The site on this PEGA domain-containing protein from Gammaproteobacteria posed a mixed chemical problem. Its strands and loops presented small hydrophobic side chains and exposed backbone alongside acidic residues and an arginine, so a binder had to cover nonpolar surface without leaving buried polar groups unpaired.

Target sequence: MPIYAIVEDDGTISRVHSTPDLYVEASPDVTDATHYYDRDSREIREKLPAEVSASVDGLTITLVGVPVGALVDIRGHRQQAESDTLTVEVDAPGQYDIRVHGVPRYLDAALTVEV

Starting nanobody: QVQLVESGGGLVQAGDSLRLSCAASGRTFSLGAMAWFRQAPGKEREFVAAINWNSDFTYYADSVRGRFTISKDNAKNTVNLRMNSLKSEDTAIYYCAALRRRRFYWLDRESSYDYWGQGTQVTVSS

Predicted starting complex, target first:
């Protein structure tokens, strides 16, 4: 397994590992918010939209279509989705603002659910 | 119905700040959120920032996070966008948008928004 060193301008070695810093040619439109690097295809690709839907039954919010592994933030609480479905119990009616993020191939998203 | 009128656009230099304002009129008590979108020449209209009308939740596109601030004044039915550290890539027509309150909506998707202003031009020269 090859080892790579990154040498600073003064000759110091700052980092050594089997996977060096990767440089990939990219168009000017590429950003870390809209694109990701797919290591299997070795290409920069556009992020996919998350296709999350929400339903409410009483004080229970059910999210379906959540990217597996995504972080879901609600009212200061963060949960990681272990499947494409996440059920959240809340303690009062009201507006609940939800962030879904943390999976590189998916766009971050914000949605609001009223309970 | 809700009507939206943007103001505050103009020509500025890179590094400058600019403040956009959006005045909402009509049935504003029915709003769930307001947002700014922008469209640069030759590009699709893109999300910039959103604010819930009935809470203090804000959400930003990553390209503007840390530089732009969305705020509201429910009593005056206005939403503002303070744009700091402007770059040439911020040049666009900026649109104010609003959505009706409902059980479920995406804050950052154009399709969620029911009402749109006519837009105000922001041009950032180098």
């Amino acid at each position: 397994m090859p080892i790579y060193a990154i040498v600073e301008d003064d000759g110091t070695i700052s980092r050594v590992h089997s996977t060096p810093d990767l440089y990939v040619e990219a168009s000017p439109d590429v950003t870390d918010a809209t694109h990701y690097y797919d290591r299997d295809s070795r290409e920069i690709r556009e992020k996919l939209p998350a296709e999350v839907s929400a339903s409410v039954d009483g004080l229970t919010i059910t999210l379906v279509g959540v990217p597996v592994g995504a972080l879901v933030d609600i009212r200061g609480h963060r949960q990681q989705a272990e499947s494409d479905t996440l059920t959240v119990e809340v303690d009062a009616p009201g507006q609940y603002d939800i962030r879904v993020h943390g999976v590189p191939r998916y766009l971050d998203a914000a949605l609001t659910v009223e309970v | 119905q809700v009507q939206l009128v943007e103001s505050g656009g103009g020509l500025v230099q890179a590094g400058d700040s600019l403040r956009l304002s959006c005045a909402a009129s009509g049935r504003t008590f029915s709003l769930g959120a307001m947002a700014w979108f922008r469209q640069a020449p030759g590009k699709e209209r893109e999300f910039v920032a959103a604010i819930n009308w009935n809470s203090d939740f804000t959400y930003y596109a990553d390209s503007v996070r840390g530089r732009f601030t969305i705020s509201k004044d429910n009593a005056k039915n206005t939403v503002n966008l303070r744009m700091n550290s402007l770059k040439s890539e911020d040049t666009a027509i900026y649109y104010c948008a609003a959505l009706r309150r409902r059980r479920f909506y995406w804050l950052d998707r154009e399709s969620s928004y029911d009402y749109w202003g006519q837009g105000t031009q922001v041009t950032v020269s180098s």

All structures and outcomes described here were predicted by computation, and none was tested experimentally. Residues are numbered sequentially along each chain, not by an antibody scheme. The starting nanobody served as the first running best.

## Variant 1: position 57

Mutating phenylalanine 57 to isoleucine was predicted to leave the nanobody a weaker binder. Phe57, in CDR2, had rested against target Asp97, and the variant could not be placed reliably. A branched side chain may have been a poor substitute for the flat ring.

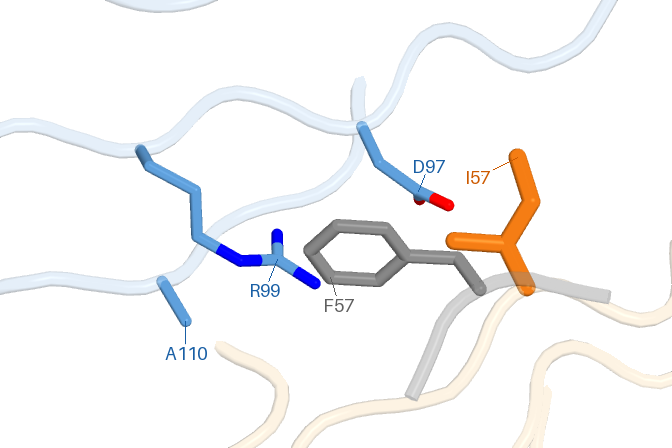
Phenylalanine 57 (gray) to isoleucine (orange), with target Asp97, Arg99 and Ala110 (blue). Here and below, any dashes link polar atoms that lie close in one sampled model; only those that persist from model to model count as bonds in the text.

## Variant 2: positions 105 and 109

The form with tyrosine 105 to serine and arginine 109 to serine performed worse than the running best in the prediction. In CDR3, Tyr105 had hydrogen-bonded to target Gln95 and lain against target Thr112, pairing with its backbone, while Arg109 had bonded to the backbone of target Ala50. No dependable complex emerged. Serine probably lacked the reach, though neither mutation was isolated.

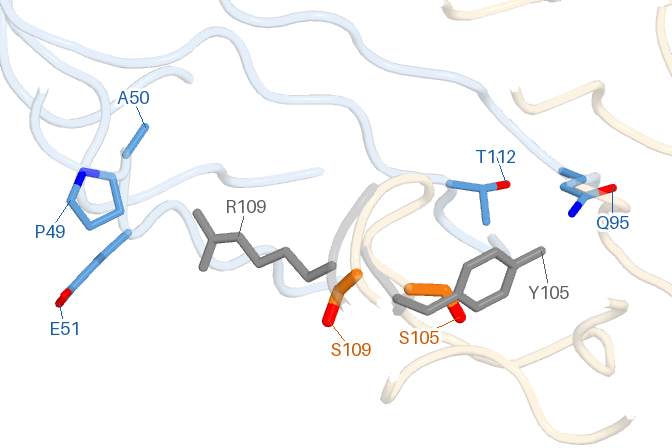
Tyrosine 105 and arginine 109 to serine, with target Ala50, Gln95 and Thr112.

## Variant 3: position 54

The binder with asparagine 54 to glutamine was expected to bind about as avidly as the running best. Asn54, in CDR2, had only grazed target Gln95, and the longer amide also brushed target Glu114. Such marginal contact apparently added little, and the mutation was not kept.

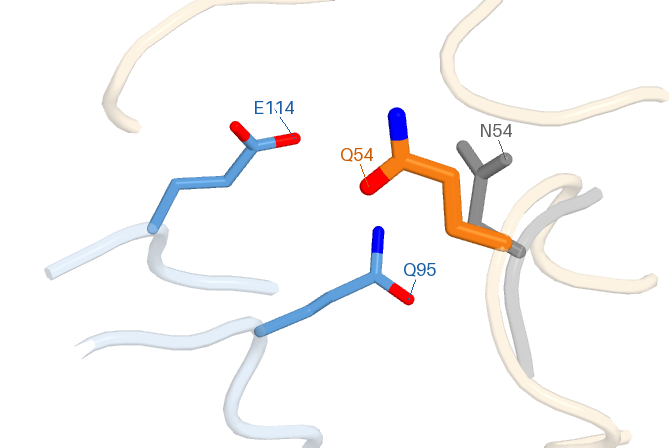
Asparagine 54 to glutamine, with target Gln95 and Glu114.

## Variant 4: position 101

Changing arginine 101 to leucine was computed to be unfavorable. Arg101, in CDR3, had leaned on target Glu114 and formed a salt bridge with it. The variant's placement was uncertain, plausibly because leucine offered the carboxylate neither a charge nor a side-chain hydrogen bond.

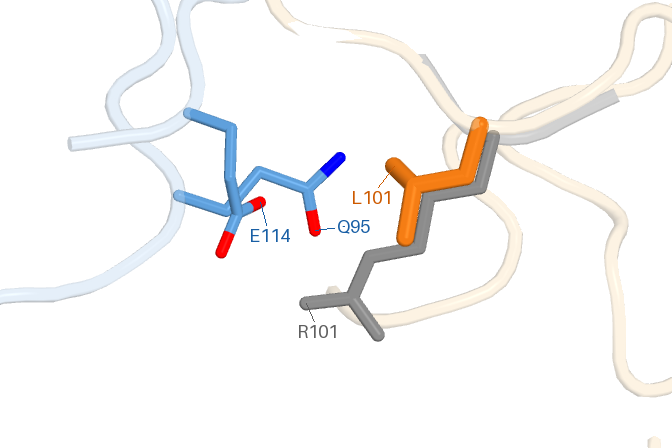
Arginine 101 to leucine, with target Gln95 and Glu114.

## Variant 5: position 55

With serine 55 to histidine, predicted affinity was greatly improved. Ser55, in CDR2, had hydrogen-bonded to target Asp97, whereas His55 bonded to and packed against both Gln95 and Asp97 of the target. The imidazole seemed to preserve serine's polar role while filling more space. Although binder Trp106 lost its contact with target Ala110, this variant became the running best.

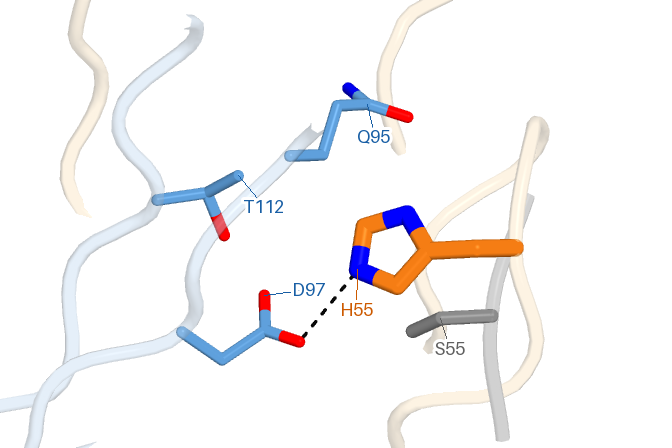
Serine 55 to histidine, with target Gln95, Asp97 and Thr112.

## Variant 6: positions 103 and 106

Mutating arginine 103 to serine and tryptophan 106 to valine was predicted to leave a far weaker binder. In CDR3, Arg103 had packed against target Glu114 and paired with its backbone, while Trp106 had covered target Val52, Ala109 and Leu111. The variant found no convincing fit. Smaller side chains presumably sacrificed packing, but either mutation could have been responsible.

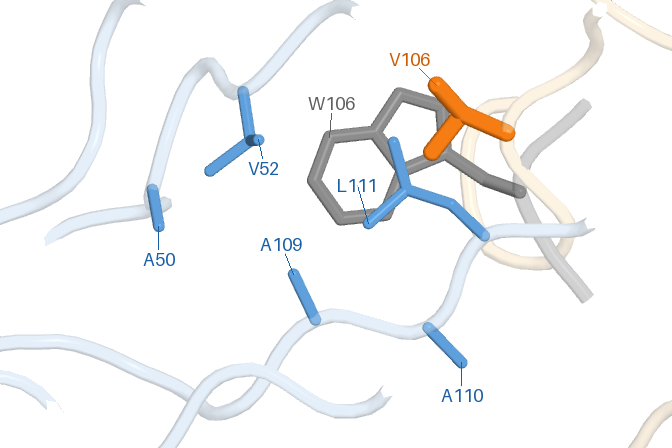
Tryptophan 106 to valine, with target Val52, Ala109 and Leu111.

## Variant 7: positions 59 and 105

Against the target, the form with tyrosine 59 to arginine and tyrosine 105 to proline was modelled as far worse than the running best. Tyr59, in CDR2, had lain on target Arg99 and Ala110, where a positive charge risked repulsion. Proline lacks an amide hydrogen and might have disrupted the backbone pairing of binder position 105 with target Thr112. Without a trustworthy structure, both explanations remained tentative.

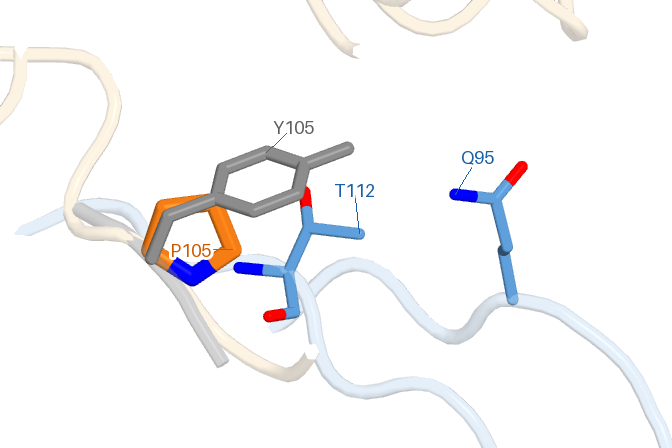
Tyrosine 105 to proline, laid onto the earlier design's pose, with target Gln95 and Thr112.

## Variant 8: positions 54 and 109

The binder with asparagine 54 to tyrosine and arginine 109 to tyrosine was expected to bind much less avidly. In the running best, Arg109 bonded to the backbone of target Ala50 and also formed a salt bridge with target Glu51. The variant had no clear docking arrangement. Losing that charge was a plausible cause, although a bulky ring at the binder's peripheral position 54 might also have interfered.

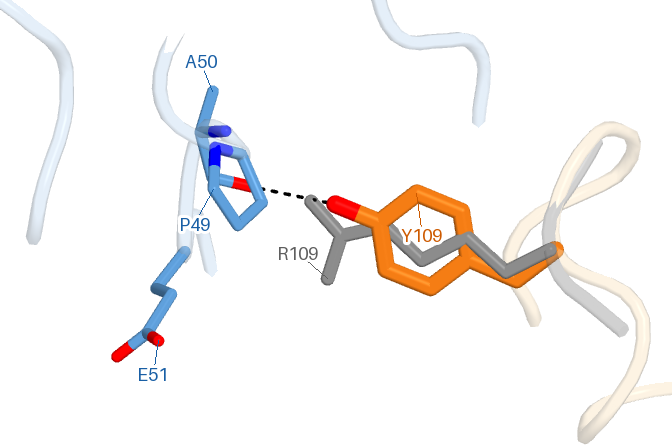
Arginine 109 to tyrosine, with target Pro49, Ala50 and Glu51.

## Variant 9: positions 104 and 108

Together, phenylalanine 104 to tyrosine and aspartate 108 to asparagine were computed to be favorable, and both CDR3 mutations were carried forward. Tyr104 retained the packing against target Ser53, Ala54 and Leu111 and also reached target Val113. Binder Asp108 had simply rested on target Ala109, whereas Asn108 hydrogen-bonded to the backbone of target Asp108 and Ala110. An amide can donate hydrogen bonds that a carboxylate cannot, which may have helped.

Elsewhere, binder Asn52 settled against target Thr112, and binder Trp106 gained contact with target Ala50 and a bond to the backbone of target Val52. Binder Tyr105 lost its bond to target Gln95.

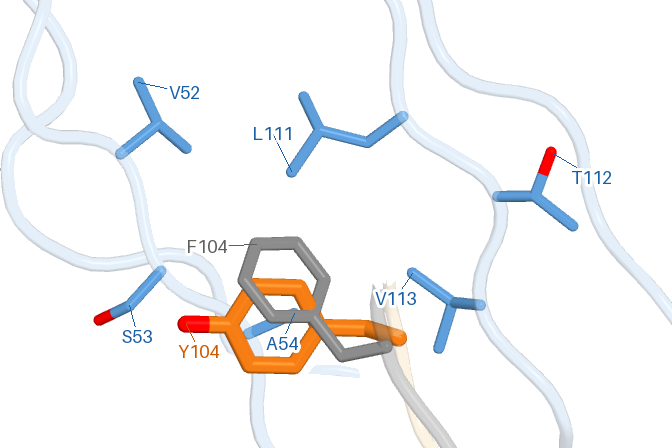
Phenylalanine 104 to tyrosine, with target Ser53, Ala54, Leu111 and Val113.

## Variant 10: positions 57 and 107

Mutating phenylalanine 57 to leucine and leucine 107 to phenylalanine was predicted to weaken binding sharply. Phe57 had contacted target Asp97, while Leu107, in CDR3, had sat against target Ala110 and paired with its backbone. No reliable complex resulted. Both positions stayed hydrophobic, suggesting a problem of shape at one or both.

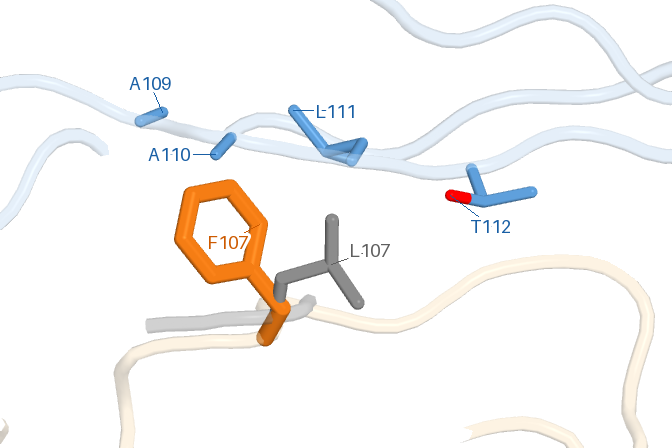
Leucine 107 to phenylalanine, laid onto the earlier design's pose, with target Ala109, Ala110 and Leu111.

## Variant 11: position 103

The arginine 103 to tyrosine form performed far worse than the running best in the prediction. Tyr103 kept the backbone hydrogen bond with target Glu114 but lost arginine's packing against target Val56 and Glu114. A restored bond between binder Tyr105 and target Gln95 did not compensate. Arginine's flexible chain, and perhaps its charge near the glutamate, appeared to matter.

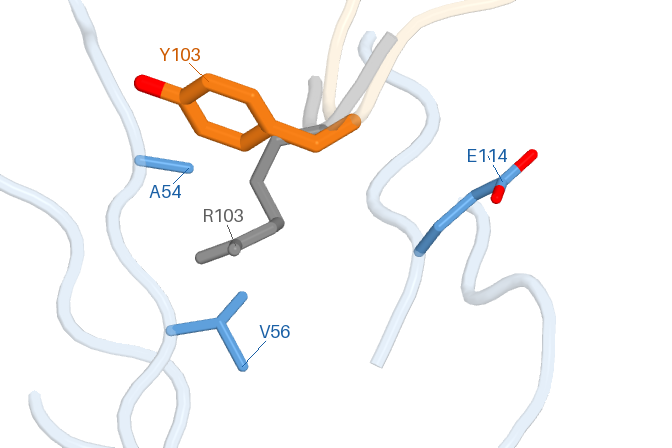
Arginine 103 to tyrosine, with target Ala54, Val56 and Glu114.

## Variant 12: position 55

The binder with histidine 55 to tyrosine was expected to bind far less avidly. His55 had packed and hydrogen-bonded against target Gln95 and Asp97, and the variant could not be positioned with confidence. Tyrosine was probably too long to reproduce the bonding geometry of the compact imidazole.

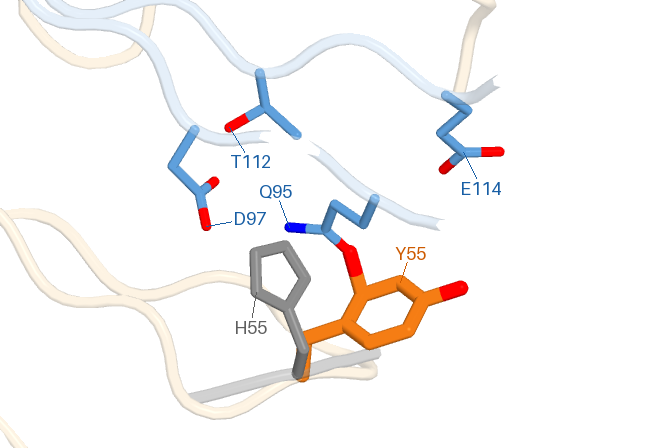
Histidine 55 to tyrosine, with target Gln95 and Asp97.

## Variant 13: positions 103 and 105

With arginine 103 to tyrosine and tyrosine 105 to leucine, predicted affinity was severely compromised. Arg103 had lain along target Val56 and Glu114, and Tyr105 along target Thr112, but the new contacts were unresolved. Because Tyr103 alone had already done badly, this variant said little about leucine.

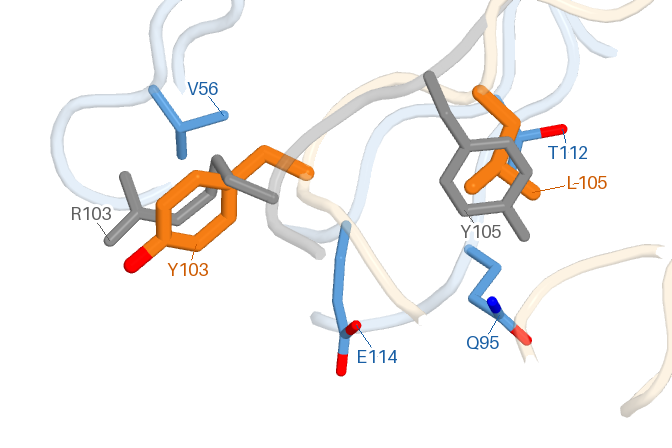
Arginine 103 to tyrosine and tyrosine 105 to leucine, laid onto the earlier design's pose, with target Val56, Thr112 and Glu114.

## Variant 14: positions 102 and 106

Mutating arginine 102 to lysine and tryptophan 106 to tyrosine was predicted to give a stronger binder, which became the running best. Lys102, like the arginine before it, only skimmed target Glu114. Tyr106 preserved the packing on target Val52, Ala109 and Leu111 and the bond to that valine's backbone, while trading packing on target Ala50 for a hydrogen bond to its backbone. A hydroxyl-bearing ring may have suited this mixed patch, though neither mutation was tested alone.

Binder Asn108 also gained packing against target Ala110, while the binder's framework Arg65 came near the like-charged target Arg99.

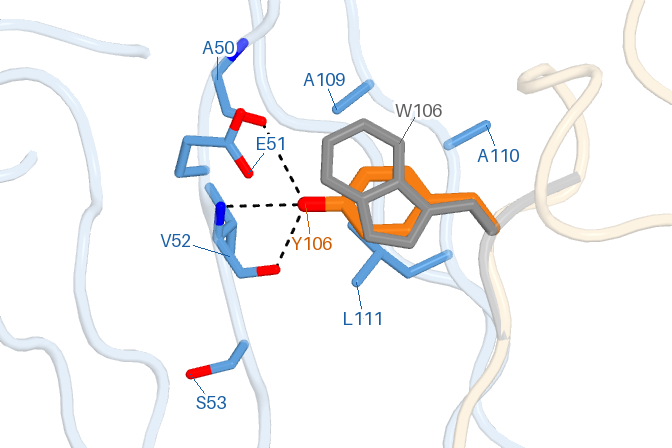
Tryptophan 106 to tyrosine, with target Ala50, Val52, Ala109 and Leu111.

## Variant 15: positions 59 and 109

The form with tyrosine 59 to threonine and arginine 109 to glycine was modelled as far worse than the running best. Threonine was probably too short to cover target Arg99 and Ala110 as Tyr59 had, and glycine had no side chain to replace Arg109's bonds to target Ala50 and Glu51. No credible placement emerged, and the two effects could not be separated.

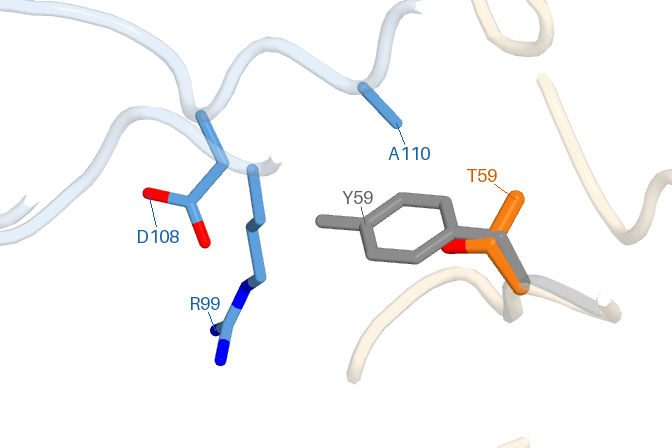
Tyrosine 59 to threonine, laid onto the earlier design's pose, with target Arg99, Asp108 and Ala110.

## Variant 16: position 104

The binder with tyrosine 104 returned to phenylalanine was expected to bind about as avidly as the running best. The ring still met target Ser53, Ala54 and Leu111 but no longer target Val113, and binder Arg109 lost its salt bridge with target Glu51. The hydroxyl thus seemed dispensable, pointing to binder Asn108 as the likelier source of the gain in variant 9. The running best kept Tyr104.

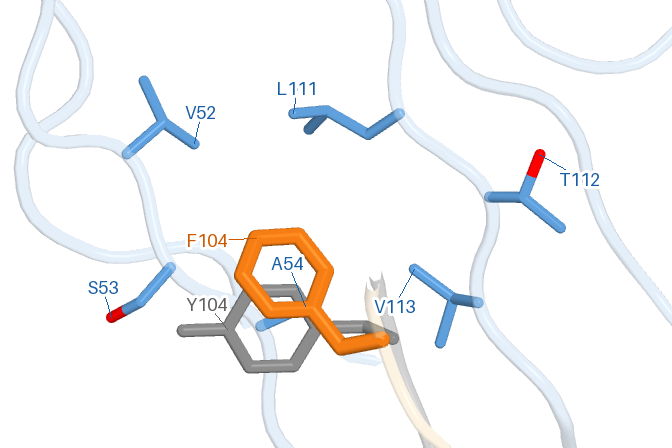
Tyrosine 104 to phenylalanine, with target Ser53, Ala54, Leu111 and Val113.

## Variant 17: positions 102 and 107

Combining lysine 102 to glutamine with leucine 107 to phenylalanine was computed to be strongly unfavorable. Lys102 had scarcely reached target Glu114, whereas Leu107 had fitted against target Ala110. The variant's contacts were uncertain, but suspicion fell on Phe107, which it shared with variant 10.

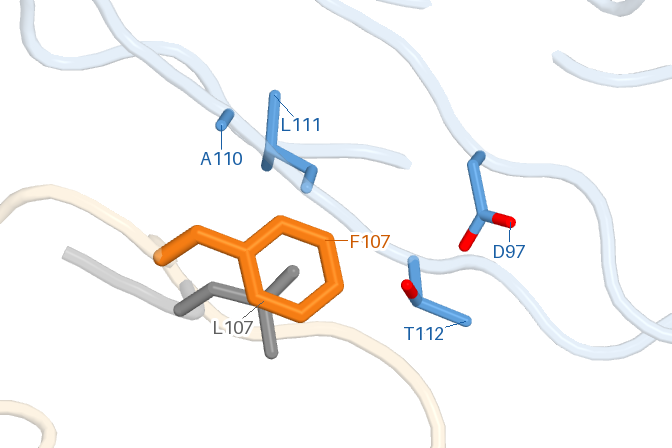
Leucine 107 to phenylalanine, with target Asp97, Ala110 and Thr112.

## Variant 18: position 107

With leucine 107 to phenylalanine alone, predicted affinity was severely compromised. No secure binding arrangement was found, and the larger, rigid ring may have prevented the backbone pairing that Leu107 made with target Ala110. This mutation could account for variants 10 and 17, although it did not show that their other mutations were harmless.

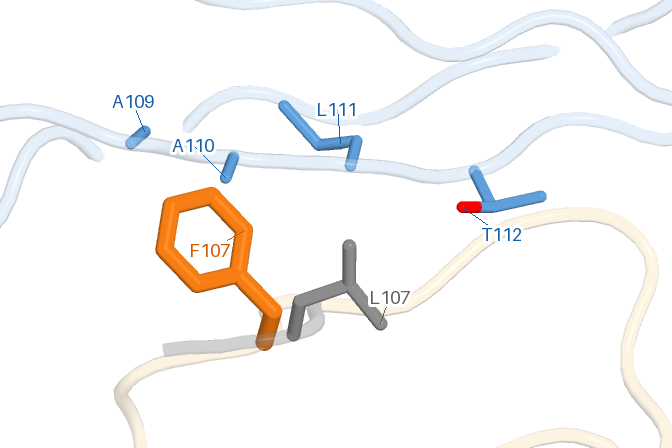
Leucine 107 to phenylalanine, laid onto the earlier design's pose, with target Ala110, Leu111 and Thr112.

## The final design and the target's preferences

Variant 14 was the overall best, with a confidently modelled interface and far better predicted binding than the start. It carried serine 55 to histidine, arginine 102 to lysine, phenylalanine 104 to tyrosine, tryptophan 106 to tyrosine and aspartate 108 to asparagine.

Final sequence: QVQLVESGGGLVQAGDSLRLSCAASGRTFSLGAMAWFRQAPGKEREFVAAINWNHDFTYYADSVRGRFTISKDNAKNTVNLRMNSLKSEDTAIYYCAALRRKRYYYLNRESSYDYWGQGTQVTVSS

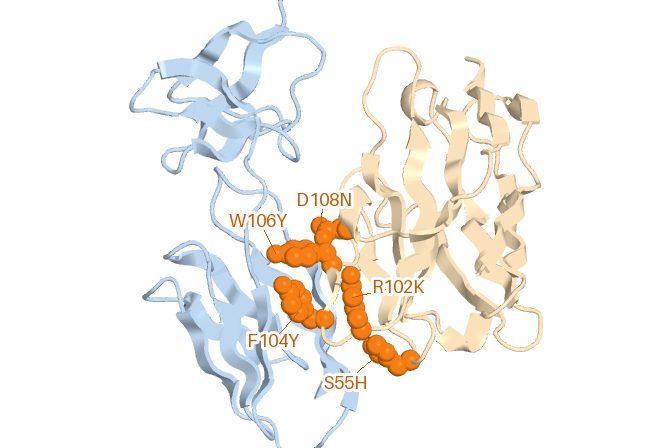
The final complex, with the target pale blue, the binder pale orange and side chains that differ from the start as orange spheres.

The predictions favored a CDR3 that ran along a target strand, with binder Arg103, Tyr105 and Leu107 pairing backbone to backbone with target Glu114, Thr112 and Ala110. Aromatic rings at binder positions 104 and 106 covered the patch around target Leu111. Phenylalanine or tyrosine served at 104, while the best design used Tyr106 and Asn108 to satisfy exposed target backbone. At either end, binder Arg101 and Arg109 met the acidic target Glu114 and Glu51. In CDR2, the predictions favored a compact polar ring, His55, against target Gln95 and Asp97, with the binder's aromatic Phe57 and Tyr59 retained.

The changes to avoid in the binder were tyrosine at 55 or 103, phenylalanine at 107 and, less severely, isoleucine at 57 or leucine at 101. Shrinking positions 59, 105, 106 or 109 to small side chains was also disfavored, although that evidence came only from paired mutations.